# A minibinder interface on human C8orf82

The surface of human UPF0598 protein C8orf82 covered by this 77-residue minibinder comprised strands, loops and part of a helix, with aromatic side chains lying among charged ones. All structures and outcomes reflect how a structure prediction model saw the interface, and none was measured.

Target sequence: MWPPCGTLRTLALARSRGARACSGDGGVSYTQGQSPEPRTREYFYYVDHQGQLFLDDSKMKNFITCFKDPQFLVTFFSRLRPNRSGRYEAAFPFLSPCGRERNFLRCEDRPVVFTHLLTADHGPPRLSYCGGGEALAVPFEPARLLPLAANGRLYHPAPERAGGVGLVRSALAFELSACFEYGPGAPALPSHVRWQGRRLALTMDLAPLLLAARSP

Starting binder: NKELYFMFKISAKRALIRAQSRKDEKAIEKYKEILKEIKKNKDNLDPVVDLVDKYAEHPDKDQESLEDLAEEYKKQK

This is the structural model for those sequences.
Amino acid sequence: MWPPCGTLRTLALARSRGARACSGDGGVSYTQGQSPEPRTREYFYYVDHQGQLFLDDSKMKNFITCFKDPQFLVTFFSRLRPNRSGRYEAAFPFLSPCGRERNFLRCEDRPVVFTHLLTADHGPPRLSYCGGGEALAVPFEPARLLPLAANGRLYHPAPERAGGVGLVRSALAFELSACFEYGPGAPALPSHVRWQGRRLALTMDLAPLLLAARSP
Amino acid sequence: NKELYFMFKISAKRALIRAQSRKDEKAIEKYKEILKEIKKNKDNLDPVVDLVDKYAEHPDKDQESLEDLAEEYKKQK
Repeated sequence: MWPPCGTLRTLALARSRGARACSGDGGVSYTQGQSPEPRTREYFYYVDHQGQLFLDDSKMKNFITCFKDPQFLVTFFSRLRPNRSGRYEAAFPFLSPCGRERNFLRCEDRPVVFTHLLTADHGPPRLSYCGGGEALAVPFEPARLLPLAANGRLYHPAPERAGGVGLVRSALAFELSACFEYGPGAPALPSHVRWQGRRLALTMDLAPLLLAARSP
Repeated sequence: NKELYFMFKISAKRALIRAQSRKDEKAIEKYKEILKEIKKNKDNLDPVVDLVDKYAEHPDKDQESLEDLAEEYKKQK
């Protein structure tokens, strides 16, 4: 009897088709580079489900139009915090300050999107996010991976300042799902993960954090 | 200094992306030139400021940020 891999295909297809669902209010009026006070400039950004960072008003959001500079990405995401500026908080829940710039961020799903598993000769594996390589990485915690049945996506612990929970990019989720063992039922939900010769029960402890982050 | 160099680089890169998005070939060439000058002069930003000042005759919205940075640099000298 073969384990079905239909969940992998379904997850990938569903994520791809549904990735453009709205993540904010929409209809907010702004101008890139606006200066509400002297020598202060405001910029508006969007991060997609692939972890690519764009100017929010870009008409085309693809690999060509995303920001790729590693130093910028590291600075942007390492300074990311909840938007408590009193400006645009509903539409842009996160803010990355840089000098006199206020860089507002809204996201398709989560502001942290894990893109790669980093392995080293010694030390535990890490997950890197948003194109930042080793400078934007957290310890990989396989037992804390959280599959969410409602959207077919996978989540992992992220830095608290950036919401505490990050999305695992679909390509990476596809690779990691090969390590899952499923519980009874059809369709079965993951119950355990096999990692480095060990069988670990999924804790599901991120579920309350993720539900709180998705609340209005 | 290192903070202004970084801010010039970010500001020029944003402007270039926006020029590319609107397919403004003049602006694309302008911001490519500015970005190249920034990368070449990370220790001394005088040539960058001179280039930004040269383009002040043909301003656009995105150049205002670079002009702010140039003015800040001049004040620190």

On binder helix 1, Phe6, Met7, Ile10 and Ile17 made packing contacts, while Arg14 and Arg18 formed salt bridges with target Glu101 and Asp57, respectively. On helix 4, Glu64 and Asp68 paired with target Arg41. Each mutant was made from, and compared with, the best design so far.

## Helices 1 and 4 and the target's arginines

F6L+A15Q+E64D left computed binding about the same. Binder Leu6 lacked phenylalanine's contacts with target Phe72 and Cys98, and Gln15 had no steady partner. The pose shifted, with position 64 exchanging target Arg41 for Arg9 and Thr10, which may have offset the lost packing.

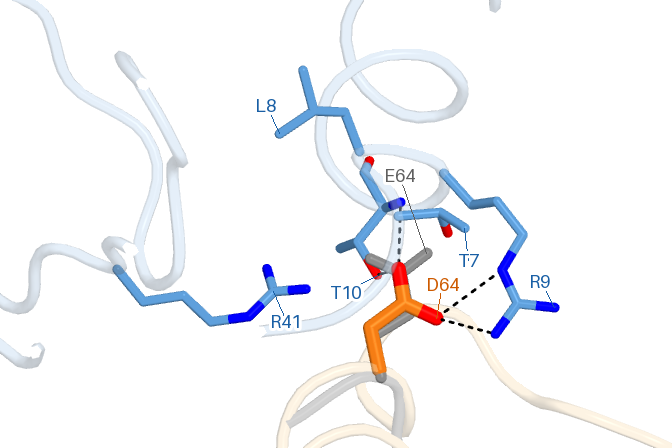
E64D with target Arg9, Thr10 and Arg41, the old binder overlaid on the new pose (old side chain gray, new orange, target blue). Throughout, dashed lines are the polar contacts of just the one model drawn; the discussion ignores those that don't recur across predictions.

E72Q+K75E also made little difference to predicted affinity. Binder Gln72 lay against target Arg100, and Glu75 turned a like-charge pairing with target Arg39 into a salt bridge, although helix 1 lost some packing.

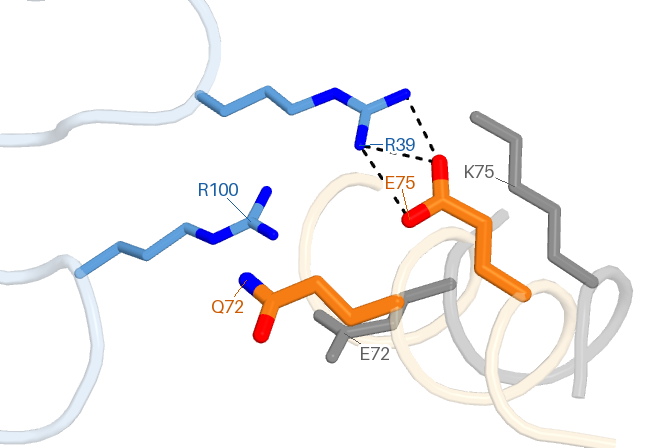
K75E and E72Q with target Arg39 and Arg100.

D68W+E72Y caused a large predicted loss. Binder Tyr72 hydrogen-bonded to target Arg100, but Trp68 merely rested against target Arg41, which lost its salt bridges to both binder positions 64 and 68. Leaving that charge unpaired may have been costly.

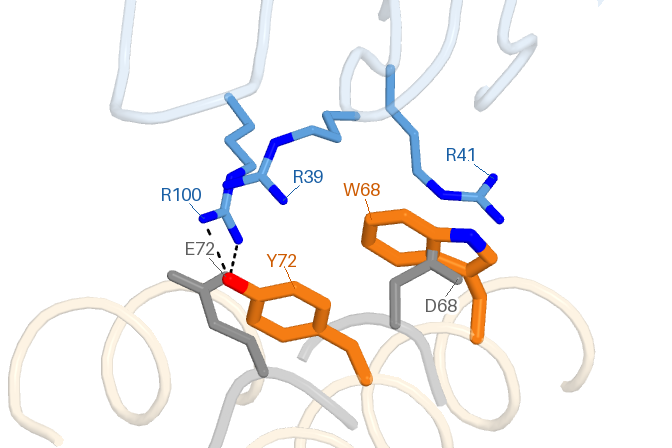
E72Y and D68W with target Arg39, Arg41 and Arg100.

With K23G, computed binding held steady. This binder loop position had no lasting target contact as either lysine or glycine.

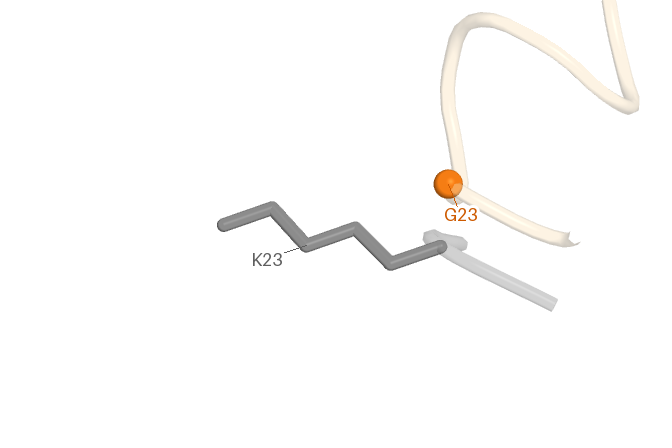
K23G, with no target residue close enough to draw.

## Around target Tyr43 and Phe72

R14V+D68E was expected to be a far weaker binder, and it could not be placed reliably. Binder Arg14 had hydrogen-bonded to target Tyr43, lain against Tyr43 and Phe67, and paired with Glu101. Valine has neither the reach nor the charge for this, although lengthening binder Asp68 may also have mattered.

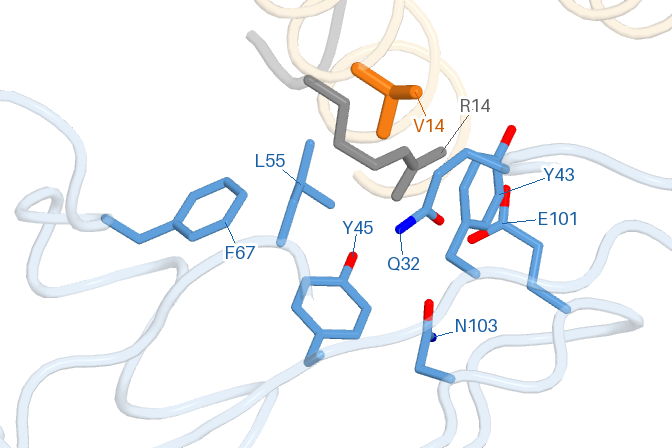
R14V with target Tyr43, Phe67 and Glu101.

Predicted affinity probably decreased with A15M+K23N+L45I. Binder Met15 gained packing against target Tyr43, while Asn23 and Ile45 stayed out of contact, so the contacts offered no explanation.

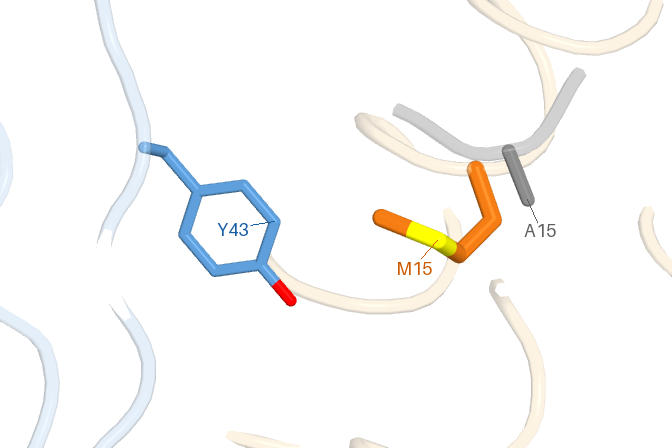
A15M with target Tyr43.

S65V was roughly neutral for computed binding. The binder traded serine's hydrogen bond to target Tyr43 for valine's packing against target Arg41, suggesting that the hydroxyl was dispensable.

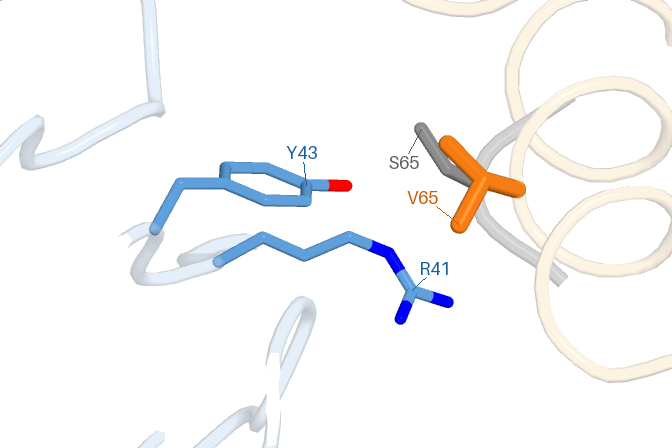
S65V with target Arg41 and Tyr43.

The modelled interface probably deteriorated with F6D. The binder's ring had nestled among target Gln71, Phe72, Thr75 and Cys98, whereas aspartate paired with target Arg79. That salt bridge seemed a poor substitute for broad nonpolar contact.

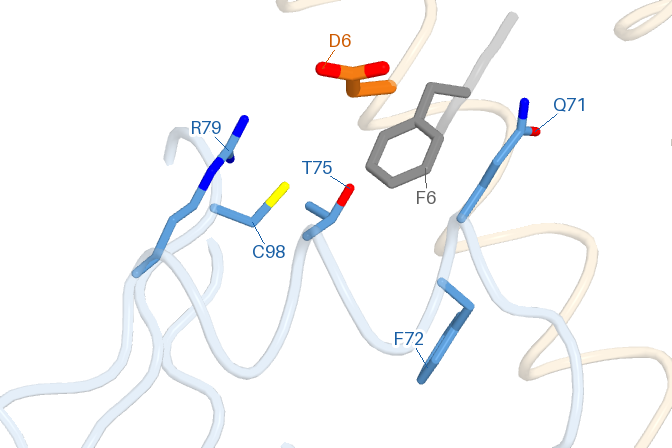
F6D with target Gln71, Phe72, Thr75, Arg79 and Cys98.

## The target loop from Asp57 to Asp69

Q20Y produced a predicted gain and was carried forward. Binder Gln20 had no steady partner, but tyrosine reached target Ile64, and binder Ile17 gained contact with target Thr65. The ring plausibly extended the interface by covering a hydrophobic loop side chain.

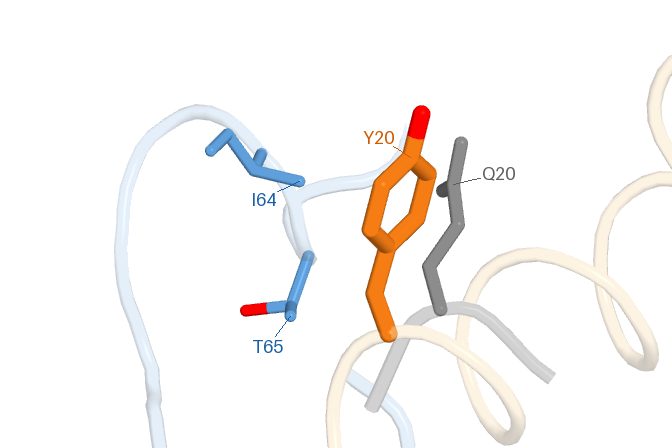
Q20Y with target Ile64 and Thr65.

Computed binding went up with K13Q+E67L, and both mutations were kept. Binder Lys13 had leaned on target Phe67, whereas Gln13 only grazed Phe67 and Asp69. Binder Leu67 made no steady contact. Apart from binder Lys75 no longer lying near the like-charged target Arg39, the contacts gave little reason for the gain.

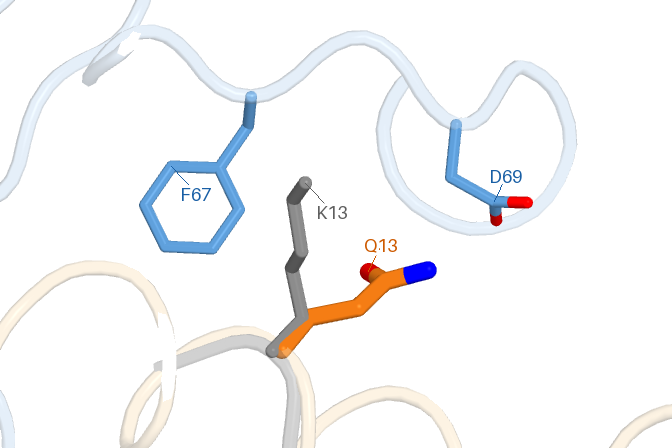
K13Q with target Phe67 and Asp69.

With M7Q+R18H+D68W, predicted affinity decreased sharply. Binder Gln7 gave up methionine's packing against target Cys98 and Glu101. Binder His18 still touched target Leu55 but lost Gln32 and the Asp57 salt bridge, and Trp68 again replaced an ion pair with packing. Any of these losses could have contributed.

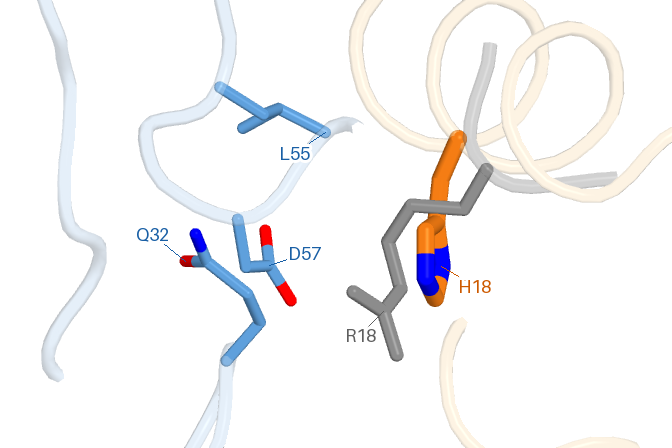
R18H with target Gln32, Leu55 and Asp57.

## The target's strands and neighbouring helix

H58K+S65E gave a slight predicted loss. Binder Lys58 had no partner, while Glu65 lay against target Arg41 and hydrogen-bonded to Tyr43. However, binder Arg18 lost its salt bridge to target Asp57, which perhaps outweighed these additions.

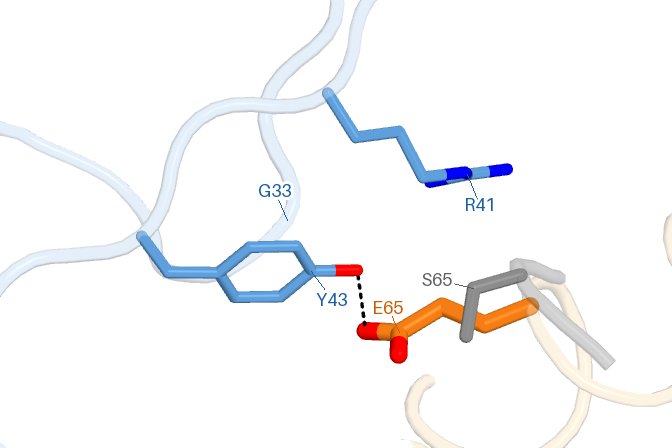
S65E with target Gly33, Arg41 and Tyr43.

N41D+E72K was expected to bind about as well as the best design so far. Binder position 41 stayed off the interface, and the charge reversal at 72 removed a salt bridge to target Arg100, which apparently contributed little.

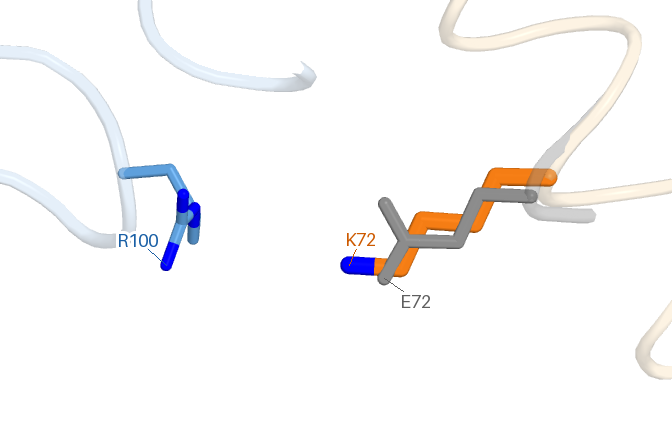
E72K with target Arg100.

Computed binding went down with F6M+S65W. Binder Met6 only brushed target Cys98, abandoning the target helix, while Trp65 spread over target Gln32, Gly33 and Tyr43. Lost packing at position 6 was a plausible cause, but the bulky tryptophan could not be excluded.

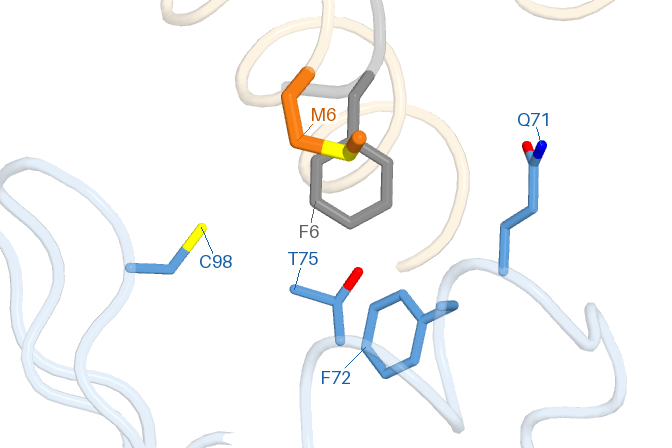
F6M with target Gln71, Phe72, Thr75 and Cys98.

Y5N+F6L left predicted affinity essentially unchanged. Binder position 5 had no steady contact, and Leu6 retained only target Gln71. As in the earlier leucine mutant, the ring was not indispensable; a new salt bridge from binder Glu3 to target Arg79 may have compensated.

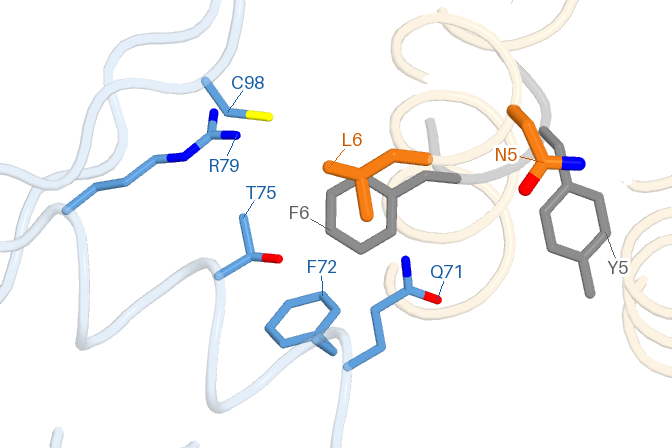
F6L and Y5N with target Gln71, Phe72, Thr75 and Arg79.

The modelled interface improved with M7F+Q63M+Q76E, and all three mutations were retained. Binder Phe7 kept methionine's contacts with target Cys98 and Glu101 and added Arg100, which also engaged binder Glu3 and Leu69. Neither Met63 nor Glu76 steadily touched the target, making the broad aromatic ring the likeliest contributor, although it was not tested alone.

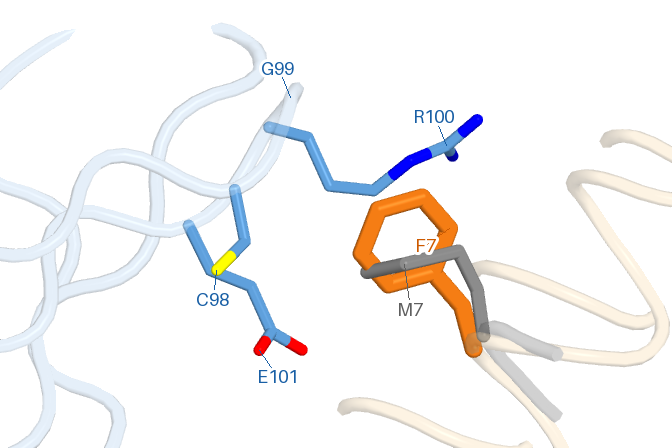
M7F with target Cys98, Gly99, Arg100 and Glu101.

Q13L+S65E brought no appreciable change in computed binding. Binder Leu13 settled against target Asp69. Binder Glu65 again hydrogen-bonded to target Tyr43 but sat near target Glu101, where repulsion may have cancelled any benefit.

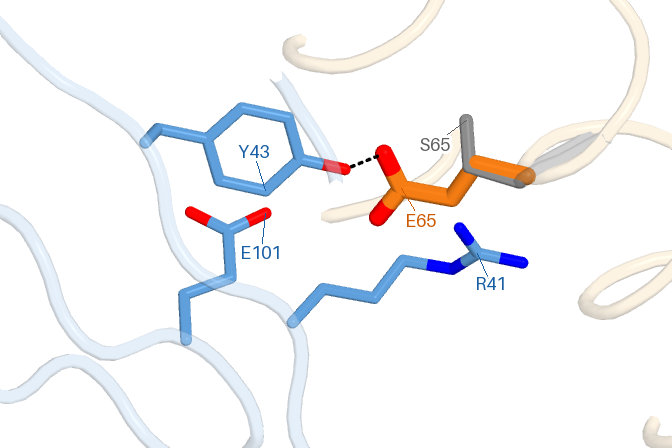
S65E with target Arg41, Tyr43 and Glu101.

## Polar contacts along helix 1

R14L caused a large predicted loss and left no dependable binding pose. Binder Arg14 had hydrogen-bonded to target Tyr43 and Tyr45, packed against Tyr43, Leu55 and Phe67, and paired with Glu101. This single mutation isolated its importance and suggested that a hydrophobic side chain could not replace arginine's long stem and charged, hydrogen-bonding tip.

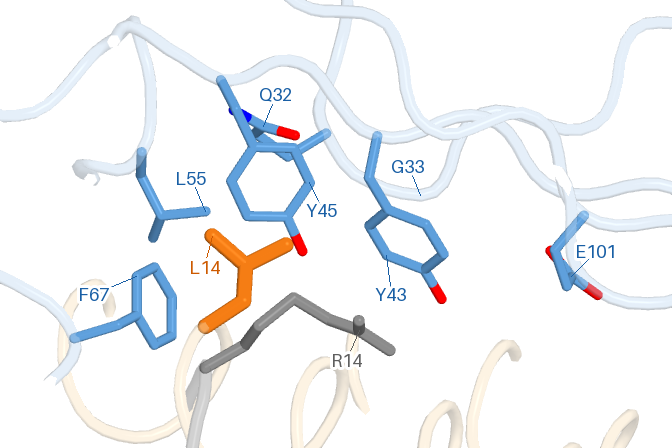
R14L with target Tyr43, Tyr45, Leu55, Phe67 and Glu101.

K9N+S21Y+K61S was expected to be a weaker binder. Binder Asn9 reduced a salt bridge with target Asp69 to a hydrogen bond and lost target Gln71. Binder Tyr21 hydrogen-bonded to target Asp57 instead of Ser58, and Ser61 had no partner. Binder Tyr20 also left target Ile64, possibly disturbed by its larger neighbour.

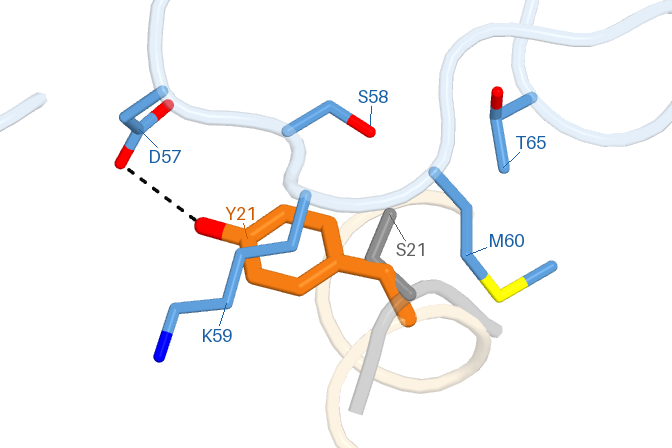
S21Y with target Asp57, Ser58, Lys59 and Met60.

## The interface as a whole

The best design overall carried M7F+K13Q+Q20Y+Q63M+E67L+Q76E. Its interface was confidently modelled, and it was expected to be a far stronger binder than the starting design.

Final binder: NKELYFFFKISAQRALIRAYSRKDEKAIEKYKEILKEIKKNKDNLDPVVDLVDKYAEHPDKDMESLLDLAEEYKKEK

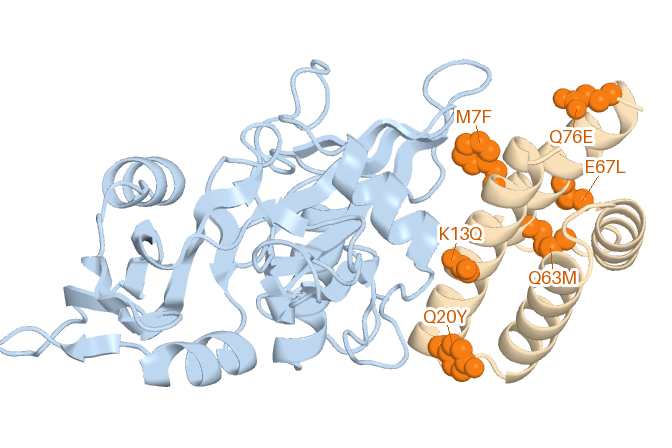
The final complex, with the target pale blue, the binder pale orange and the mutated side chains as orange spheres.

The predictions favored a binder anchored by Arg14, set among the target's aromatic residues and paired with its Glu101. Along helix 1, they favored phenylalanine or leucine at position 6, tyrosine at 20 against target Ile64, and probably phenylalanine at 7 beside target Cys98 and Arg100. Binder Ile10 and Ile17 completed this nonpolar face but were never varied. The best design also kept binder Lys9, Arg18 and Asp68 opposite target Asp69, Asp57 and Arg41, respectively, although support for these pairs came only from combined mutations.

The predictions argued against aliphatic replacements at binder position 14 and, less certainly, against tryptophan at 68, aspartate at 6 and a bulky residue at 21. Added contacts from positions 65, 72 and 75 brought no predicted gain, so preserving the central arginine and extending aromatic packing along helix 1 appeared the more productive course.